Mutating a minibinder against an HD domain-containing protein

Target, an HD domain-containing protein: MNALAIINKYYSEENELKHILLTHSRSVADKALQIAVKHPELHLDTGFLEEAALLHDIGIFMTDASGIQCFGTHPYICHGYLGSELLMKEGYPRHALVCERHTGAGMSLQSIIEQDLPIPHRDMVPVSMEEQVICFADKFFSKTHLDREKSVEKALKSISRYGEDGVIRFKHWCECFL

Starting minibinder: SPVDRLHDIVDRAEDPALREEGQRKLHRFMHLNPEADAEALVARFLEAAAADGAGTPEGVTRAFLRYVNQ

Modelled complex:
């Protein structure tokens, strides 16, 4: 599949938002591929890994995040499931699951209900190894500091702002993927 | 950072029910707002809370709950 062609369909203008999306998604894809090279025992599907990492944030244009040039109507947390719906429509259900399961180092159904989050009430925790690797890689790159990879300490601190469940998951991923 | 300061303040609230509700609403606030926007909004909130005389973890936490529930 051609991930950039799908991105260009929804991000047709060469603007700052498109630059943010492409730069961040390339950084996540590159880190995910580095993990695949370092850990051949995981037998990661590298073609899928690259495609899904490039597409994981495709839903951001539909959200209200002016600091990253997003002027949509949905709360920012919605970008995962909105990207999922978009990729389901395009005929890529496997890539859609990566979108849906990547926010907040994963979000359990219990956490979604307890926090009354404005997203579908279902488990949104990464399941496949590729889903986990992409979610993990994503935590090292912000959309506001495009050229910088976070340290593990900074990534953990950022995740902790959302609760302990994500911290536990991320620490486990550090053991598996670093 | 303003967000880190607010997390610390909420964690210090001695009333467990207030602390747990404050933490829940702060985690929700972080989900709803991109990190840069959350930092700016919390900075303005902390400034207003200090101007209104909220000087204790409990006082600031109650003010935060009013802020996000309105």
């Amino acid at each position: 599949m051609n991930a950039l062609a799908i991105i260009n369909k929804y991000y047709s203008e060469e603007n700052e938002l498109k630059h943010i999306l492409l730069t961040h998604s390339r950084s996540v894809a590159d880190k995910a591929l580095q993990i695949a090279v370092k850990h051949p025992e995981l037998h990661l599907d590298t073609g899928f890994l690259e495609e899904a990492a490039l597409l994981h944030d495709i839903g951001i244009f539909m959200t209200d995040a002016s600091g990253i040039q997003c002027f949509g109507t949905h709360p920012y947390i919605c970008h995962g499931y909105l990207g999922s719906e978009l990729l389901m429509k395009e005929g890529y259900p496997r890539h859609a699951l990566v979108c849906e399961r990547h926010t907040g180092a994963g979000m359990s159904l219990q956490s979604i209900i307890e926090q009354d989050l404005p997203i579908p009430h279902r488990d949104m925790v990464p399941v496949s190894m590729e889903e986990q690797v992409i979610c993990f890689a994503d935590k090292f790159f912000s959309k506001t500091h495009l050229d910088r990879e976070k340290s593990v300490e900074k990534a953990l601190k950022s995740i902790s702002r959302y609760g302990e469940d994500g911290v536990i998951r991320f620490k486990h991923w550090c053991e598996c993927f670093l | 950072s303003p967000v880190d300061r607010l997390h610390d303040i909420v964690d210090r609230a001695e009333d467990p029910a207030l602390r747990e509700e404050g933490q829940r609403k702060l985690h929700r606030f972080m989900h709803l707002n991109p990190e840069a926007d959350a930092e700016a909004l919390v900075a303005r909130f902390l400034e207003a809370a200090a101007a209104d005389g909220a000087g204790t973890p409990e006082g600031v936490t109650r003010a935060f709950l009013r802020y996000v529930n309105q």

All structures and effects on binding described here are computed predictions, not measurements.

For the R28->K variant, we'd expect weaker binding than for the starting design, which remains the reference. In the binder's second helix, R28 hydrogen-bonds to the backbone of target Q115 and D116. Lysine keeps the D116 bond, adds a salt bridge there and leans on target L117, but both it and binder H31 lose their bonds to Q115. Arginine's broad, multi-donor tip probably suits this backbone better than a single amine.

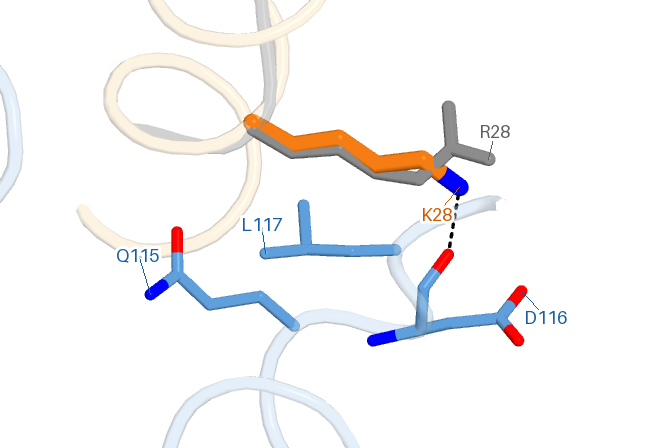
R28->K beside target Q115, D116 and L117, with the old side chain gray, the new one orange and target residues blue. Dashes in these pictures mark polar contacts in a single prediction; the text counts only contacts that most of the models share.

Grafting V3->A, R28->Q and M30->N onto the reference is predicted to loosen its grip. A3, in the first helix, still touches target R161, while Q28 bonds to the Q115 backbone but no longer to D116. N30, in the second helix, keeps methionine's contacts with target R161 and Y162 and adds a hydrogen bond to the R161 backbone, which binder H7 releases. Binder E35 gains a salt bridge to target K150, but the new polar contacts apparently do not cover the losses.

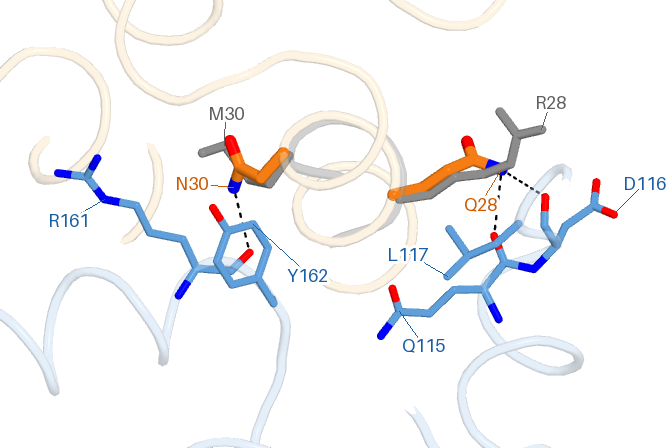
R28->Q and M30->N with target Q115, D116, L117, R161 and Y162.

If E39->R is tested, it should come out behind the reference. E39, in the binder's third helix, forms a salt bridge with target R161. The mutation puts two positive charges close together, and binder S1 also loses its hydrogen bond to R161. Repulsion in place of attraction is the likely cause.

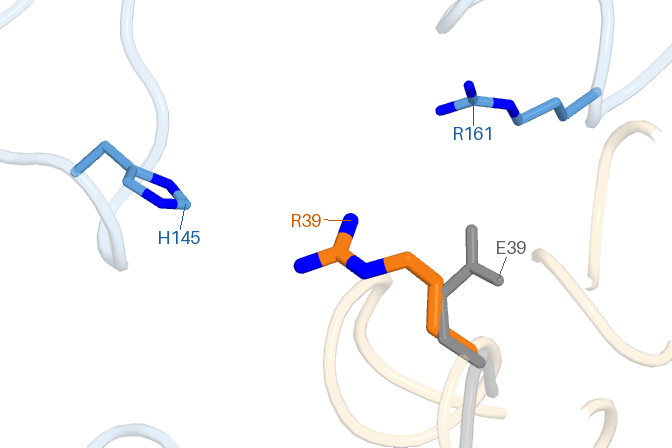
E39->R near target H145 and R161.

The predicted effect of S1->W with L32->Y on binding is strongly negative. In the reference, the terminal S1 hydrogen-bonds to target R161, and L32, in the second helix, rests against target P118. The variant cannot be placed reliably, so its contacts are unknown. Losing the serine hydroxyl or crowding either site with an aromatic ring could be responsible.

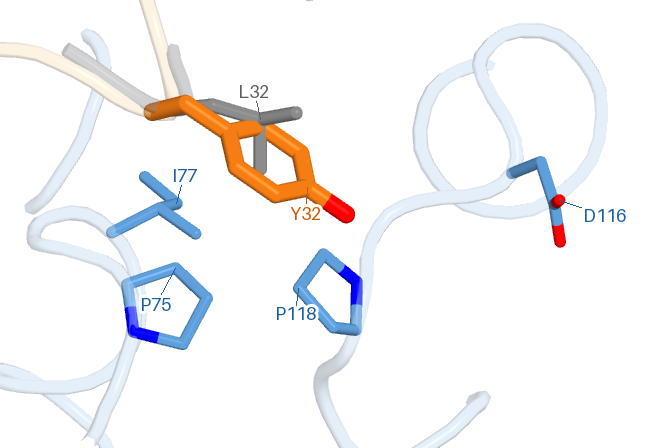
L32->Y among target P75, I77, D116 and P118.

Judged against the reference, R24->K, H27->R and H31->M together confer diminished predicted binding. All lie in the second helix. K24 loses arginine's hydrogen bond to the target's E114 backbone, and R27 keeps target Y162 but leaves G163. M31 fills histidine's largely hydrophobic site among target I77, M107, L117 and Y162, without the hydrogen bond to Q115. Binder D37 gains a backbone bond to target G67 while H7 loses its bond to R161, so no single cause stands out.

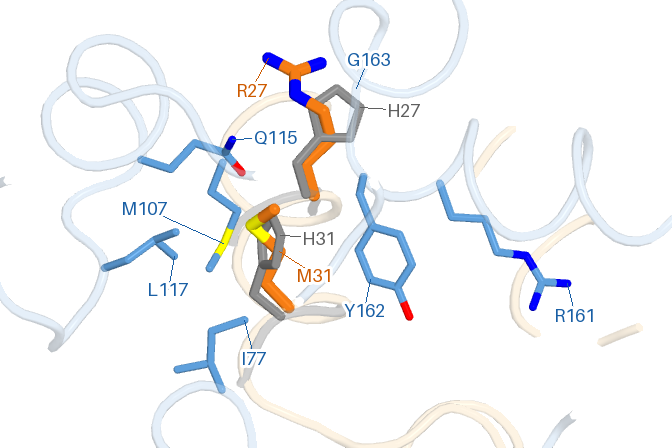
H31->M and H27->R with target I77, M107, Q115, L117, Y162 and G163.

For the L41->R variant, we'd expect binding on par with the reference, which stays unchanged. Neither side chain at this third-helix position makes a lasting contact with the target, which probably explains why the added charge matters so little.

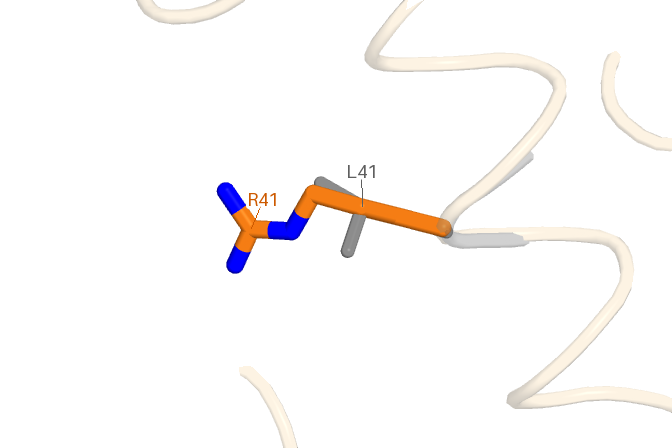
L41->R, with no target residue close enough to be drawn.

Grafting R24->E and R28->A onto the reference is expected to loosen its grip severely, and no dependable pose emerges. The two arginines donate hydrogen bonds to the target backbone from E114 to D116. Neither new side chain can do that, and glutamate may also be repelled by this acidic stretch.

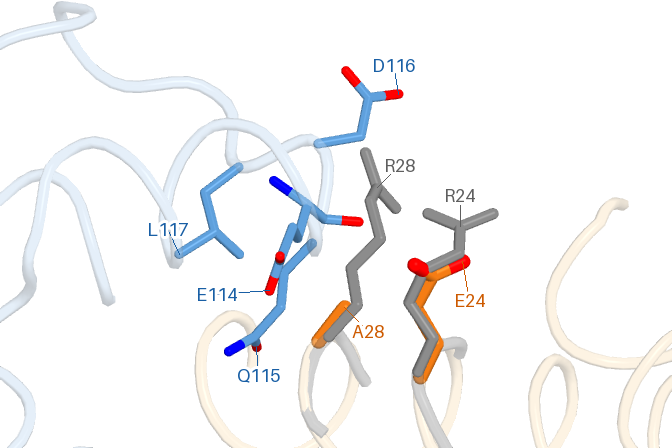
R28->A and R24->E beside target E114, Q115, D116 and L117.

If V3->I, M30->S and D37->L are tested together, they should come out far behind the reference. V3 lies against target R161, M30 covers R161 and Y162, and D37, in the third helix, only grazes target S66 and G67. The variant's position is too uncertain to read contacts from. Serine would remove much of methionine's packing surface, but the other mutations may contribute too.

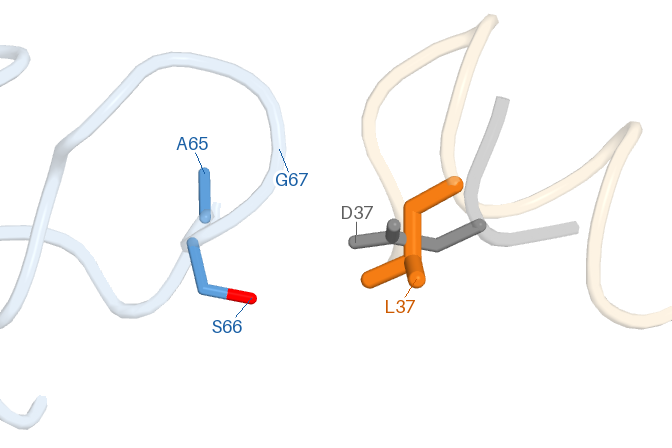
D37->L next to target A65, S66 and G67.

The computed effect of A36->P, L41->R and V42->A on binding is positive, and this variant becomes the reference. P36 meets target T144, where alanine had no steady partner, while positions 41 and 42 stay clear of the target. Proline often fits well at the start of a helix, as here in the third. Since L41->R alone was neutral, P36 is a plausible source of the gain, though an indirect effect of A42 cannot be excluded.

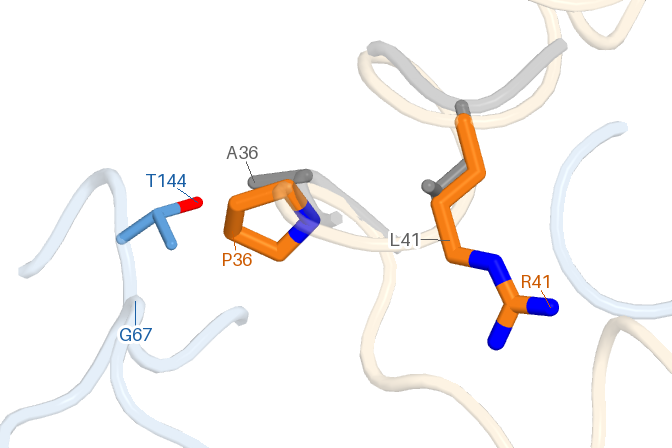
A36->P and L41->R, with target G67 and T144.

Judged against the new reference, R28->H confers sharply diminished predicted binding, with no trustworthy placement on the target. Here R28 bonds to target Q115 through both its backbone and its side chain, and also reaches the D116 backbone. Histidine is shorter and mostly uncharged, and probably cannot span both residues.

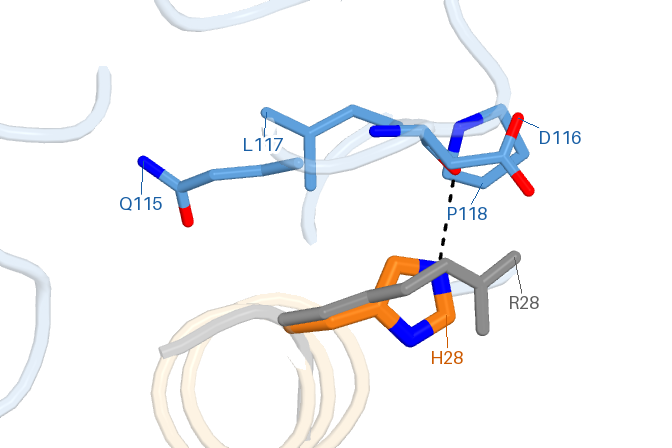
R28->H near target Q115, D116, L117 and P118.

For the variant with M30->I and E39->I, we'd expect much weaker binding than the reference's. Its pose is unresolved. Isoleucine at 39 cannot form the salt bridge to target R161, and at 30 its branched shape may fit against R161 and Y162 less well than flexible methionine. The two effects cannot be separated.

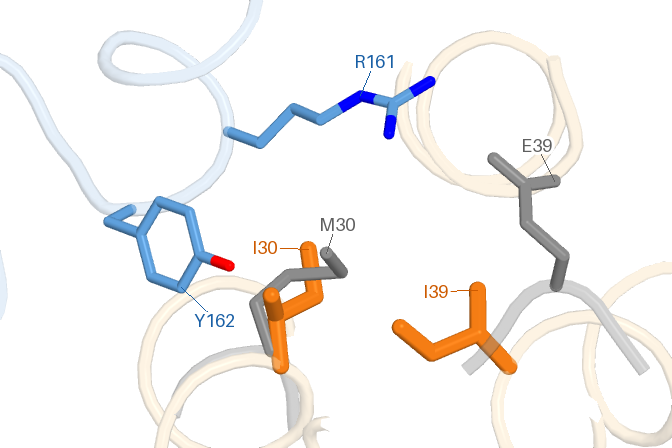
M30->I and E39->I with target R161 and Y162, the variant laid onto the earlier design's pose.

Grafting S1->G and H27->N onto the reference loosens its modelled grip. G1 gives up the hydrogen bond to target R161, as does binder H7, and N27 touches target Y162 but no longer G163. Binder H31 gains a bond to the Y162 backbone, and D37 engages target A65 and S66. The losses around R161 and G163 seem to outweigh these additions.

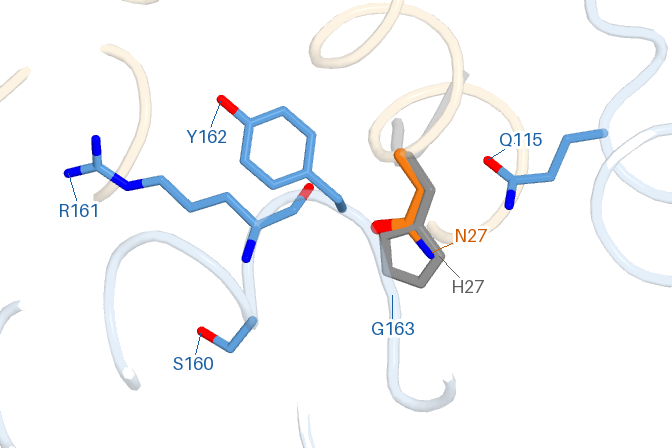
H27->N with target Q115, S160, R161, Y162 and G163.

If H7->F and E20->R are tested, they should come out ahead of the reference, so both are carried forward. In the first helix, F7 gives up histidine's hydrogen bond to the target's R161 backbone but still lies against that residue. An aromatic ring can suit arginine's aliphatic stem and flat, charged tip. Binder H31 also gains a bond to the target's Y162 backbone. Position 20, in the second helix, has no stable contact either way, but the charge reversal could still share the credit.

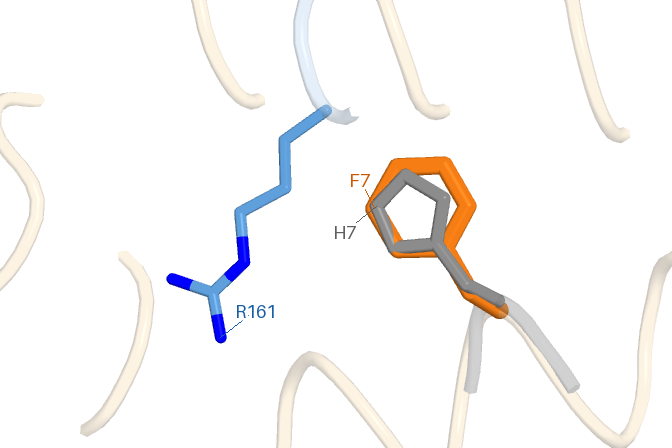
H7->F against target R161.

The predicted effect of L26->E on binding is strongly negative. This second-helix position only brushes target R161, before and after. Elsewhere, binder F7 loses R161 and R24 loses the target's E114 backbone, although R28 and R41 gain salt bridges to target D116 and D64, and D37 meets A65. Perhaps leucine supports the binder's own helix packing, and a charge there shifts the interface.

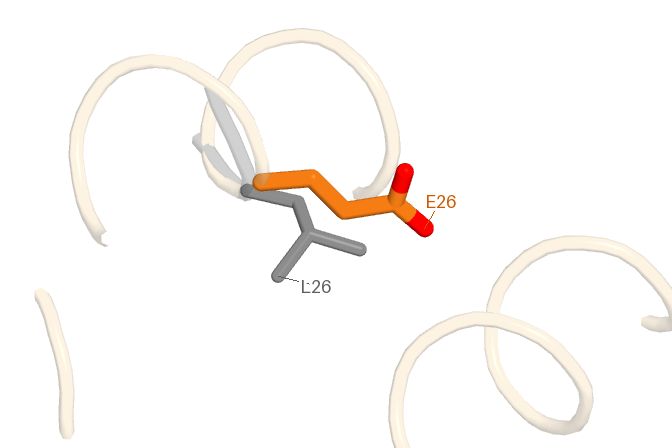
L26->E, with no target residue near enough to be shown.

Judged against the reference, D4->G, F7->M and H31->G confer greatly diminished predicted binding, and the complex has no reliable arrangement. D4, in the first helix, forms salt bridges with target K157 and R161, F7 covers R161, and H31 nestles among target I77, M107, L117 and Y162. The mutations remove a charge and both rings, and the glycines may destabilize their helices, so the blame cannot be assigned to one.

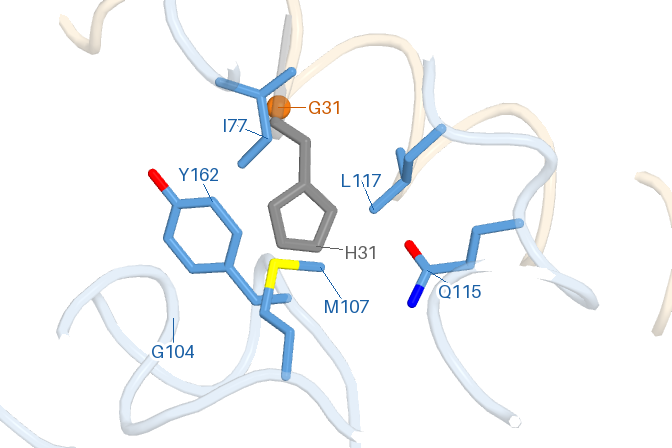
H31->G among target I77, G104, M107, Q115, L117 and Y162.

For the P34->S variant, we'd expect much stronger binding, and it becomes the reference. In the loop between the second and third helices, P34 touches target A65 and Y76. Serine keeps Y76 and exchanges A65 for I68. Binder P36 now reaches I68 too, while D37 settles against A65 and hydrogen-bonds to target S66. Removing the rigid proline may let the loop and the start of the third helix fit this target loop more closely.

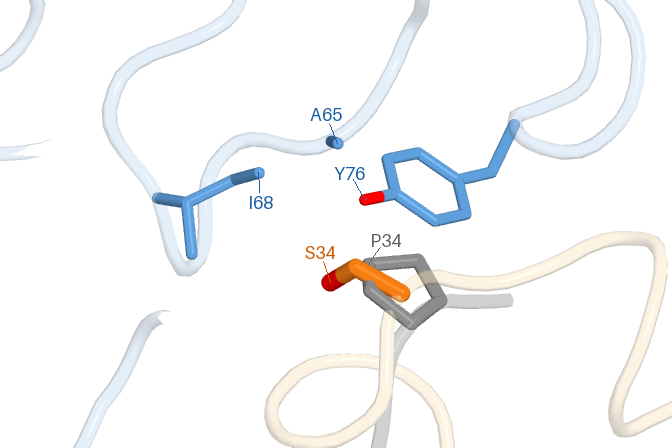
P34->S with target A65, I68 and Y76.

Grafting R24->S and L32->M onto the reference leaves its predicted grip about the same, and neither is kept. M32 reproduces leucine's contacts with target P75 and P118 and its backbone hydrogen bond with Y76. S24 loses the bond to the target's E114 backbone, which suggests that this bond is dispensable here, unless methionine compensates.

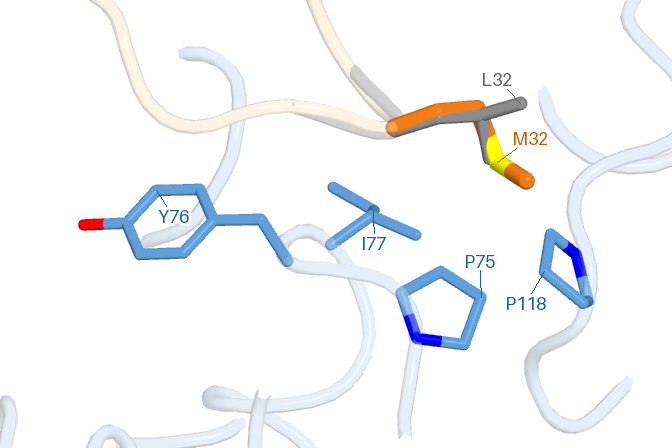
L32->M beside target P75, Y76, I77 and P118.

If R24->M, R28->H and E39->A are tested, they should come out behind the reference. M24 only skims target E114, and H28 bonds to the D116 backbone but not to Q115. A39 loses the salt bridge to target R161, and binder S1 lets go of R161 too, while E35 picks up target K150. Histidine at 28 does allow a defined pose in this background, but the lost polar contacts probably add up.

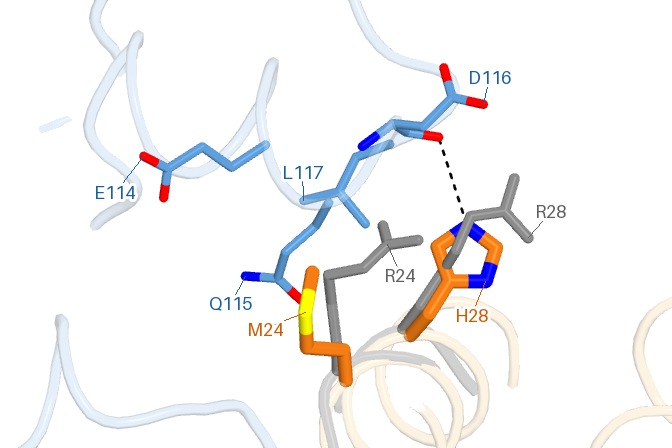
R28->H and R24->M with target E114, Q115, D116 and L117.

The best design overall is the P34->S variant, carrying H7->F, E20->R, P34->S, A36->P, L41->R and V42->A. It has a confidently modelled interface and is predicted to bind far better than the starting design.

Final minibinder: SPVDRLFDIVDRAEDPALRREGQRKLHRFMHLNSEPDAEARAARFLEAAAADGAGTPEGVTRAFLRYVNQ

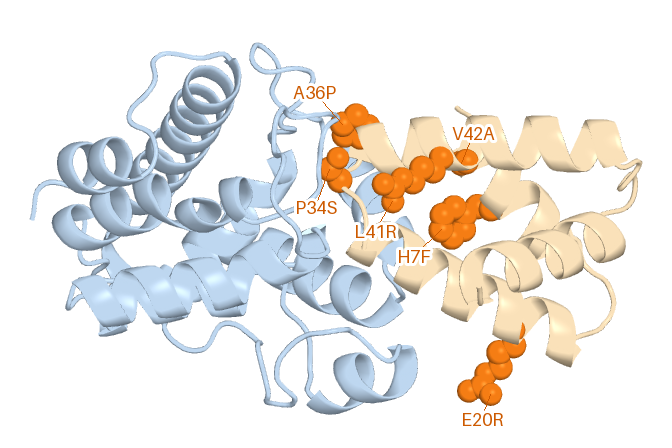
The whole final complex, with the target pale blue, the binder pale orange and side chains that differ from the start as orange spheres.

The predictions favor a binder that surrounds target R161, with acidic side chains at 4 and 39, serine at 1, and nonpolar cover from V3, F7 and M30. Binder H27 lies against target Y162 and G163, and H31 occupies the site formed by I77, M107, L117 and Y162, though most of these choices were tested only in combination. Arginine is preferred at 28 for bonding to the target's Q115 and D116 backbone, whereas 24 appears more forgiving. At 32, leucine or methionine suits target P75 and P118.

The clearest predicted gain from a single mutation comes from serine at 34, which, with P36 and D37, meets the target loop from A65 to I68. The predictions argue against proline at 34, a positive charge at 39, lysine or histidine at 28 and glutamate at 26. They also discourage accepting a new salt bridge at the cost of established contacts with R161 or the target's backbone.